# Mutating a two-helix minibinder against a DUF2383 protein

The target was a DUF2383 domain-containing protein from Alphaproteobacteria, and the starting design was a 63-residue minibinder.

Target sequence: MSNANRHDVHVLNGLIGATLDSADGYRDAAEGSADPGHRELFERRAFERRRLAEELGFTVRELGGEPHADGSILAKAQRAFTDVKHALLRDELTVVGAVETAEDQVKVRFEKALEDSAISATTRETIRRAWDQVREDHDQMRDLKHSLQGQRDAGSRLFPR

Starting design: SKELERYLKEQALRTADYAQGVIYNYEVYGYGNDDALEYVKRVVDRSFARVAELLYLIKKARQ

Folding the sequences together gives this model.
């Protein structure tokens, strides 16, 4: 694998990790939803994110890399911290928290990856296409998250008692 | 108490977020620098230890 490909693989594997974290967040949101329509939406989003991670993984293999390369101790650490966050949020069973987790790092990592001047044009276009799908979903989820948060806040106290 | 448990969960979430942010900053700004990598590894180790302690305290607060 060339040095140029190694950097592209590094960036793509970071995005794969963030995308899988998003998938887990949507699965948690589905588990916490009583509304069948919301549950179906979140399950579909989780599936779409896992497919997107798989597509990014195909690009990693085309570059001669391995998706989720075993040699990245920091990638494993990232996933472990994500698992802790999901376990804590699932323990509370809050839909708003799960949606926030699903969206938290994906946007930031895609935007930073697209600002990276060292990735190849082919890899950048792959990332841009993936980001276009995620960005549209993000806007829809922002509106839904605000609606769900409004319902929850109406049922909770804003001041300690 | 429920207030203590919520506080401890918030601290565990903040610790995980912080460590993830430090890893991310290395990936963007420090990648390829051995001193930066060693710094990130130390933060990760300390953050895992802190999360483990917070999880233990959360378990005790529930009893």
């Amino acid at each position: 694998m060339s040095n140029a490909n190694r950097h592209d693989v590094h960036v793509l594997n970071g995005l794969i990790g963030a995308t899988l974290d998003s998938a887990d967040g949507y699965r948690d949101a589905a588990e916490g939803s009583a509304d069948p329509g919301h549950r179906e939406l979140f399950e579909r989003r989780a599936f779409e994110r896992r497919r997107l991670a798989e597509e990014l993984g195909f690009t990693v293999r085309e570059l001669g890399g391995e998706p989720h390369a075993d040699g990245s101790i920091l990638a494993k650490a990232q996933r472990a911290f994500t698992d802790v966050k999901h376990a804590l949020l699932r323990d509370e069973l809050t839909v708003v928290g799960a949606v926030e987790t699903a969206e938290d790092q994906v946007k930031v990592r895609f935007e930073k990856a697209l600002e990276d001047s060292a990735i190849s044009a082919t890899t950048r276009e792959t990332i841009r296409r993936a980001w276009d799908q995620v960005r549209e979903d993000h806007d829809q989820m922002r509106d839904l998250k605000h609606s769900l948060q409004g319902q929850r806040d109406a049922g909770s106290r804003l001041f300690p008692r | 108490s429920k207030e203590l448990e919520r506080y401890l969960k918030e601290q565990a979430l903040r610790t995980a977020d912080y460590a993830q942010g430090v890893i991310y900053n290395y990936e963007v700004y420090g990648y390829g620098n051995d001193d930066a990598l060693e710094y990130v590894k130390r933060v990760v180790d300390r953050s895992f230890a802190r999360v483990a302690e917070l999880l233990y305290l959360i378990k005790k607060a529930r009893q």

All structures and binding effects here were computed, and would need experiments to confirm them.

The binder's two helices lay against a helical stretch of the target running from L74 to L89. Binder residues A16, A19, Q20, I23, S47 and F48 surrounded target F81, while binder K9 and L13 rested on target L88. Binder D17 and E27 formed salt bridges with target K85 and R109, respectively. Each mutant was made from, and compared with, the best design so far, called the incumbent.

## 1. L37E

L37E, in helix 2, was predicted to be favorable for binding. The leucine had rested on target L74, whereas the glutamate had no lasting partner. Elsewhere, binder Y24 gained packing on target T101 and Q105, and the backbone of binder Q20 gained a hydrogen bond to target Q78. The salt bridges to target D91 disappeared, as did the contact of binder Y31 with target H10. The benefit may therefore have come from a resettling of the interface. L37E was carried forward.

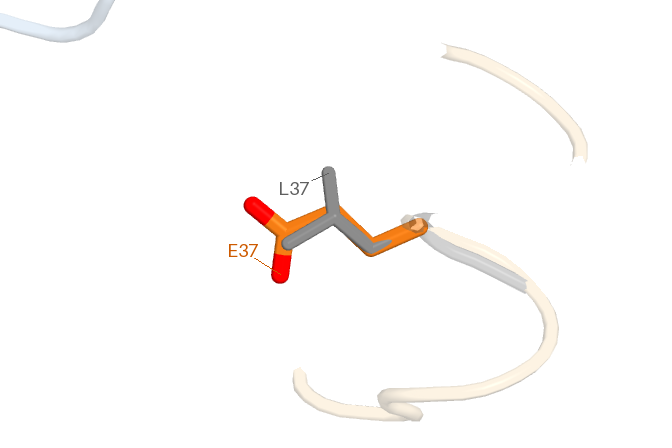
L37E, with the old binder laid onto the new pose; close-ups show the old side chain in gray, the new in orange and target residues in blue, though none is near enough to draw here. Throughout, dashed lines are the polar contacts of just the one model drawn; a bond that most other predictions lack is treated as absent in the text.

## 2. Y31Q

With Y31Q made in the loop, recognition of the target was expected to deteriorate. The tyrosine had lain against target R109, but the glutamine only grazed target H10, and the pose shifted. Binder Y24 lost its packing on target T101 and Q105, and binder E27 its packing on Q105, although binder I23 reached target L74. The ring may have helped to position this end of the binder. The incumbent stood.

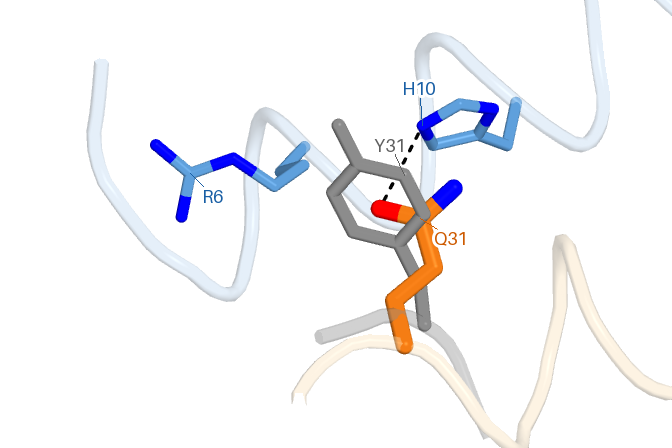
Y31Q, with the old binder laid onto the new pose and target R6 and H10 drawn.

## 3. A12T

Against the incumbent, A12T in helix 1 was predicted to bind far better. The alanine had scarcely reached target L88, and the threonine packed against it. Its short, branched side chain plausibly filled a gap beside the leucine. The gain came even though binder Q20 lost part of its hydrogen bonding to target Q78. This mutant became the incumbent.

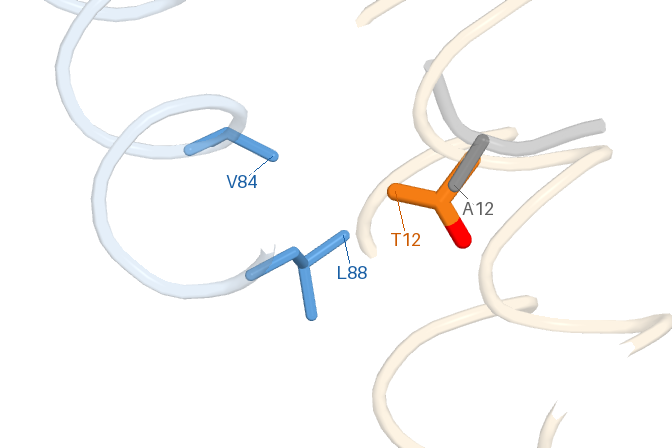
A12T beside target V84 and L88.

## 4. Y24T

The modelled affinity of Y24T, another helix 1 mutant, was far lower than the incumbent's. The tyrosine had spread across target T101, D104 and Q105. Threonine gave up that patch and hydrogen-bonded to target Q78, which was apparently a poor exchange for the reach and broad surface of an aromatic ring. Y24 stayed.

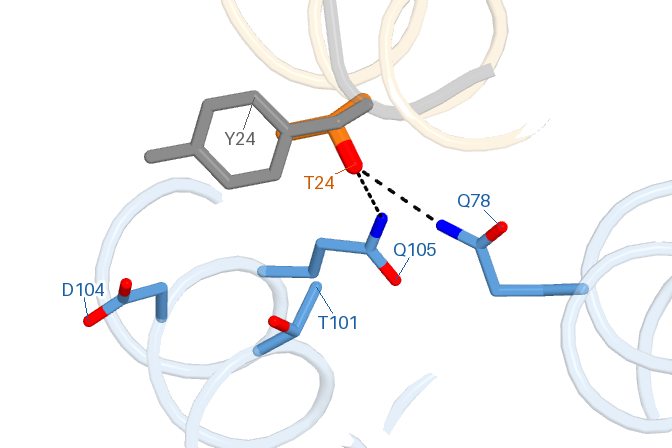
Y24T with target Q78, T101, D104 and Q105.

## 5. Y31E

The loop mutation Y31E was computed to make the design bind far worse. The tyrosine had both packed against target R109 and hydrogen-bonded to it. Glutamate formed a salt bridge with that arginine, but binder E27 lost its own, so the ion pair had merely changed hands. Added hydrogen bonds from binder Q20 to target Q78 and from binder E27 to target Q105 did not compensate. Loss of the ring and competition between nearby acids may both have contributed. The mutation was dropped.

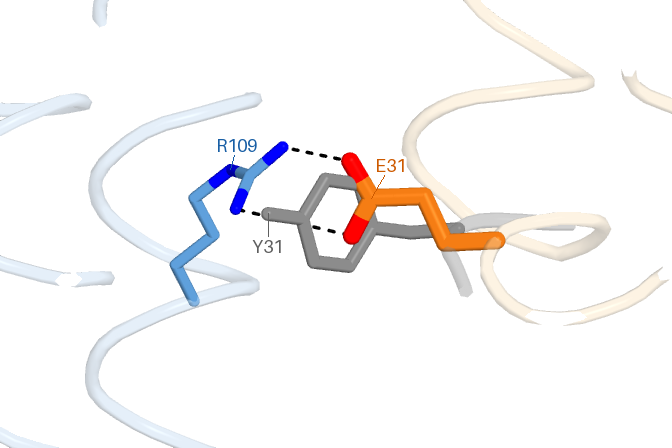
Y31E next to target R109.

## 6. Q20L

Swapped into helix 1 of the incumbent, Q20L boosted predicted binding. The glutamine had hydrogen-bonded to target T82, K85 and the backbone of Q78, while packing on target Q78 and F81. Leucine kept only the packing, and binder V44 gained contact with target A77.

A polar group must shed water to enter an interface, and its hydrogen bonds do not always repay that cost. This may explain why a nonpolar side chain did better beside the phenylalanine. Q20L joined L37E and A12T in the incumbent.

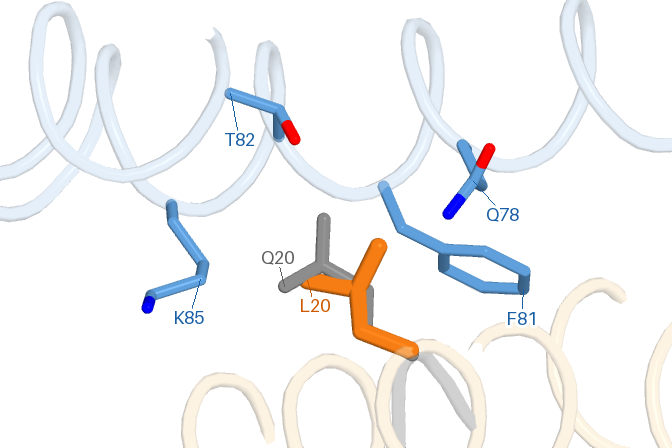
Q20L among target Q78, F81, T82 and K85.

## 7. V40A

The computed effect of V40A, in helix 2, was roughly neutral for binding. Alanine still touched target L74, as valine had. Binder I23 and K41 also came into contact with that leucine, perhaps making up for the smaller side chain, while binder Y24 stopped packing on target D104. The incumbent was retained.

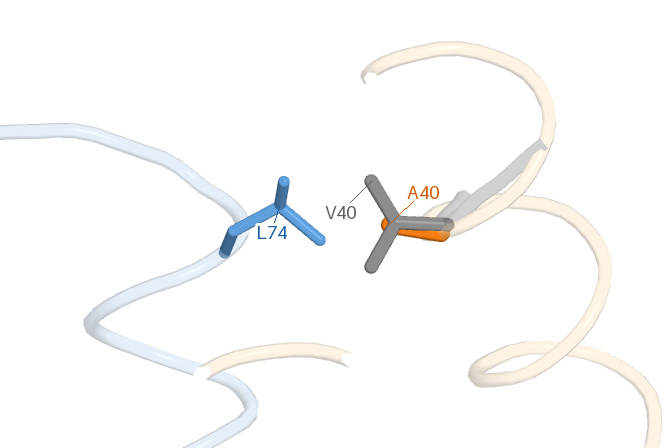
V40A beside target L74.

## 8. T12Y

With T12Y made in helix 1, recognition of the target was predicted to deteriorate sharply. The threonine had sat against target L88. The mutant could not be placed reliably on the target, so its contacts were unknown. Given the order of alanine, threonine and tyrosine in size, a reasonable inference was that this site had room for a small branched side chain but not a large ring. T12 was kept.

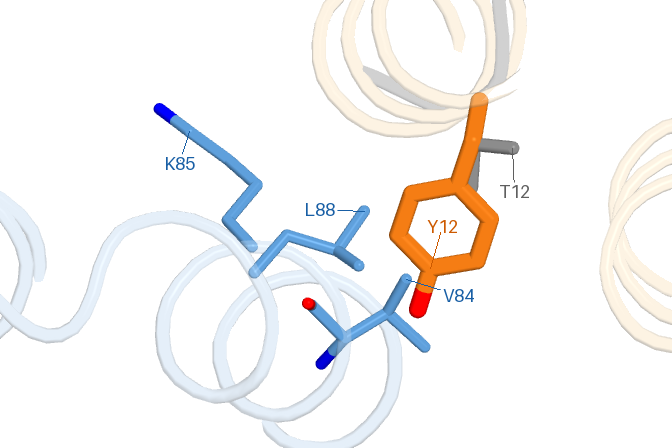
T12Y laid onto the earlier design's pose, with target V84, K85 and L88.

## 9. F48L

In the model, the helix 2 mutant F48L bound about as well as the incumbent. Phenylalanine had covered target A77, A80 and F81, whereas leucine met only F81. The contacts with the two alanines thus seemed to add little. The mutation was not adopted.

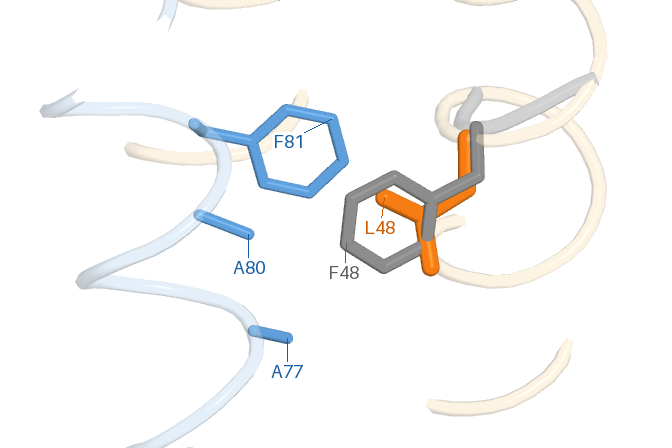
F48L with target A77, A80 and F81.

## 10. Y24R

The predicted affinity of Y24R, in helix 1, fell far below that of the incumbent. The tyrosine had lain across target T101, D104 and Q105 and hydrogen-bonded to D104. Arginine only brushed T101 and Q105, and formed no salt bridge with the aspartate. With both a short polar residue and a long charged one faring badly here, the flat ring looked like the important feature. Y24 again stayed.

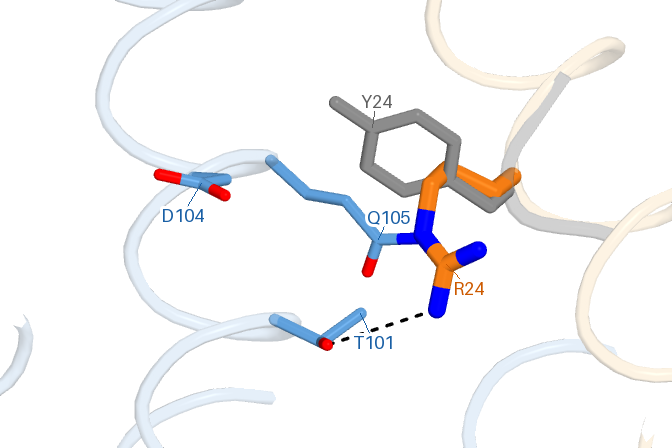
Y24R with target T101, D104 and Q105.

## 11. E10R

E10R, in helix 1, left the design's computed binding much as it was. Neither the glutamate nor the arginine made lasting contact with the target, which probably explained why even a charge reversal was tolerated. The incumbent was unchanged.

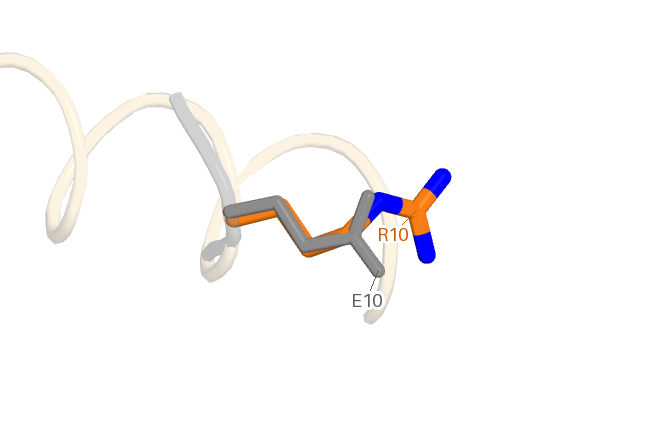
E10R, with no target residue near enough to be drawn.

## 12. E27D

Introduced into helix 1, E27D did not appreciably alter predicted binding. The shorter acid preserved both the salt bridge with target R109 and the packing on target Q105, and added a hydrogen bond to Q105. The backbone of binder V28 also gained a hydrogen bond to target K112, while binder Y24 lost its packing on target D104. Either acid appeared adequate, and E27 remained.

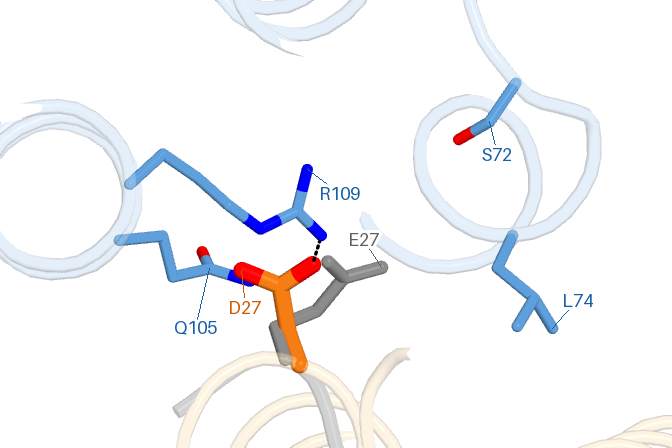
E27D with target S72, L74, Q105 and R109.

## 13. A19P

A19P, within helix 1, was modelled as about neutral for binding. Proline met target F81 just as alanine had, although binder A16 came away from target K85 and binder I23 from F81. Proline lacks the backbone NH that a helix uses for hydrogen bonding and usually causes strain. The contacts did not explain why it was tolerated here. The incumbent kept A19.

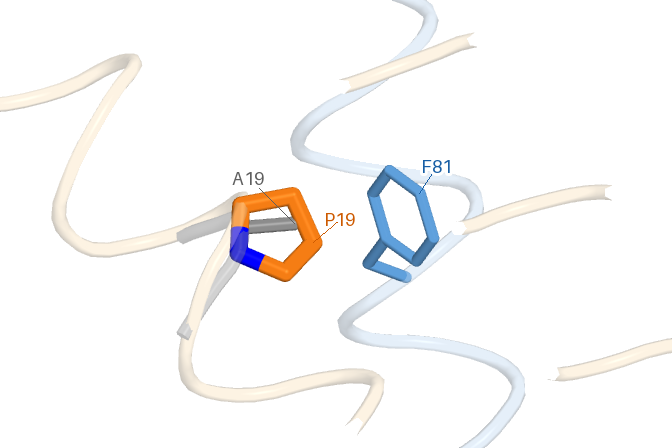
A19P beside target F81.

## 14. I23V

With I23V made in helix 1, recognition of the target was expected to continue largely unaltered. Isoleucine had touched target A77, Q78 and F81, and valine, one carbon smaller, reached only Q78. The other binder residues around F81 may have covered it well enough. I23 was retained.

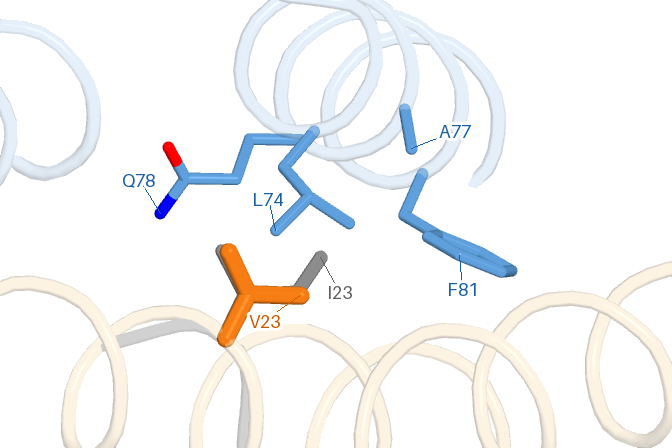
I23V with target L74, A77, Q78 and F81.

## 15. K9Q

Compared with the incumbent, K9Q in helix 1 was predicted to bind about equally well. Both side chains leaned on target L88, suggesting that this contact relied on their methylene groups and did not need a charge. Binder Y24 lost its hydrogen bond and packing with target D104 at no evident cost. The mutation was not carried forward.

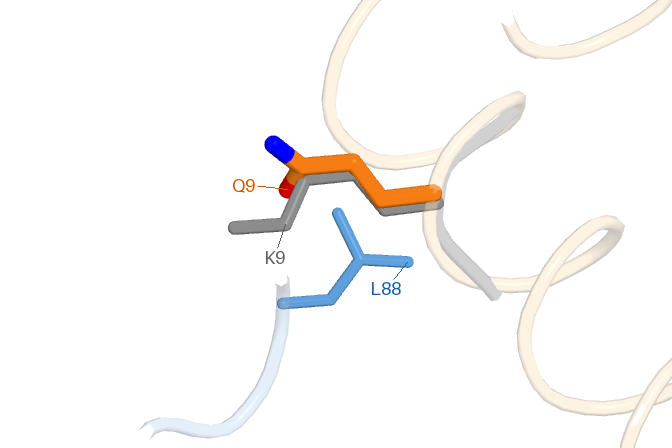
K9Q next to target L88.

## 16. Y31D

The computed affinity of the loop mutant Y31D was far lower than the incumbent's. The tyrosine's packing on target R109 vanished, and aspartate found no steady partner despite its complementary charge. Binder I23 also lost contact with target F81. Like the glutamine and glutamate mutants, this one suggested that the position needed a ring to lie against the arginine. Y31 stayed.

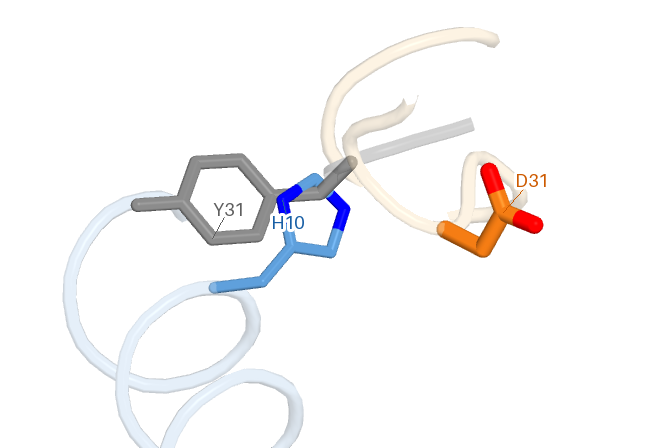
Y31D, with the old binder laid onto the new pose and target H10 drawn.

## 17. F48K

F48K, in helix 2, made little difference to predicted binding. Of the phenylalanine's target partners, lysine kept A77 and F81 and lost A80. Its long hydrocarbon stem could presumably stand in for the ring, much as leucine had. The incumbent stood.

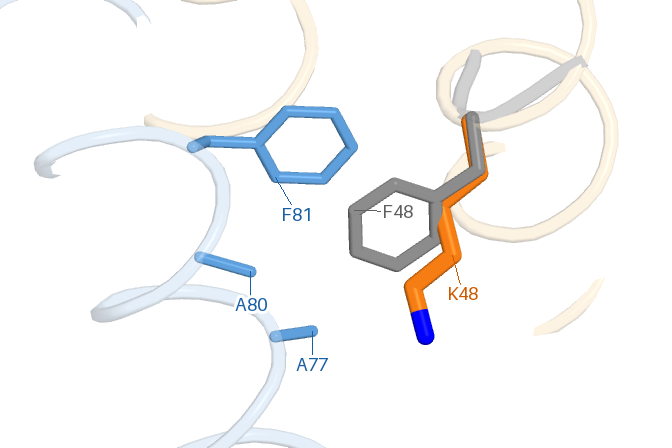
F48K with target A77, A80 and F81.

## The best design and what the target wanted

The best design carried L37E, A12T and Q20L. It was predicted to bind far better than the start, and its interface was modelled with confidence.

Final design: SKELERYLKEQTLRTADYALGVIYNYEVYGYGNDDAEEYVKRVVDRSFARVAELLYLIKKARQ

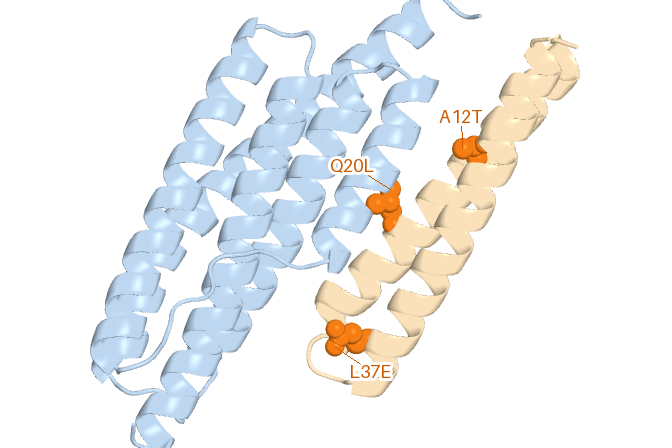
The whole final complex, with the target in pale blue, the binder in pale orange and the side chains that differ from the start as orange spheres.

The predictions favored close, largely nonpolar packing along the target helix bearing F81 and L88. At binder position 20, leucine beside F81 was preferred to a hydrogen-bonding glutamine. At position 12, threonine against L88 did far better than either the smaller alanine or the bulky tyrosine. Binder L13, A16 and the salt bridge from binder D17 to target K85 also lined this surface, but were never varied.

At the target patch from T101 to R109, the predictions favored keeping both binder tyrosines, Y24 over T101 and Q105 and Y31 against R109. Either acid at binder position 27 could pair with that arginine. Glutamate was preferred to leucine at position 37, apparently through an indirect effect, while positions 9, 10, 19, 23, 40 and 48 accepted the single mutations tried without clear gain.

The changes to avoid, by these predictions, were a large ring at position 12 and the replacement of Y24 or Y31 with a nonaromatic polar or charged residue, even one whose charge complemented the nearby target surface.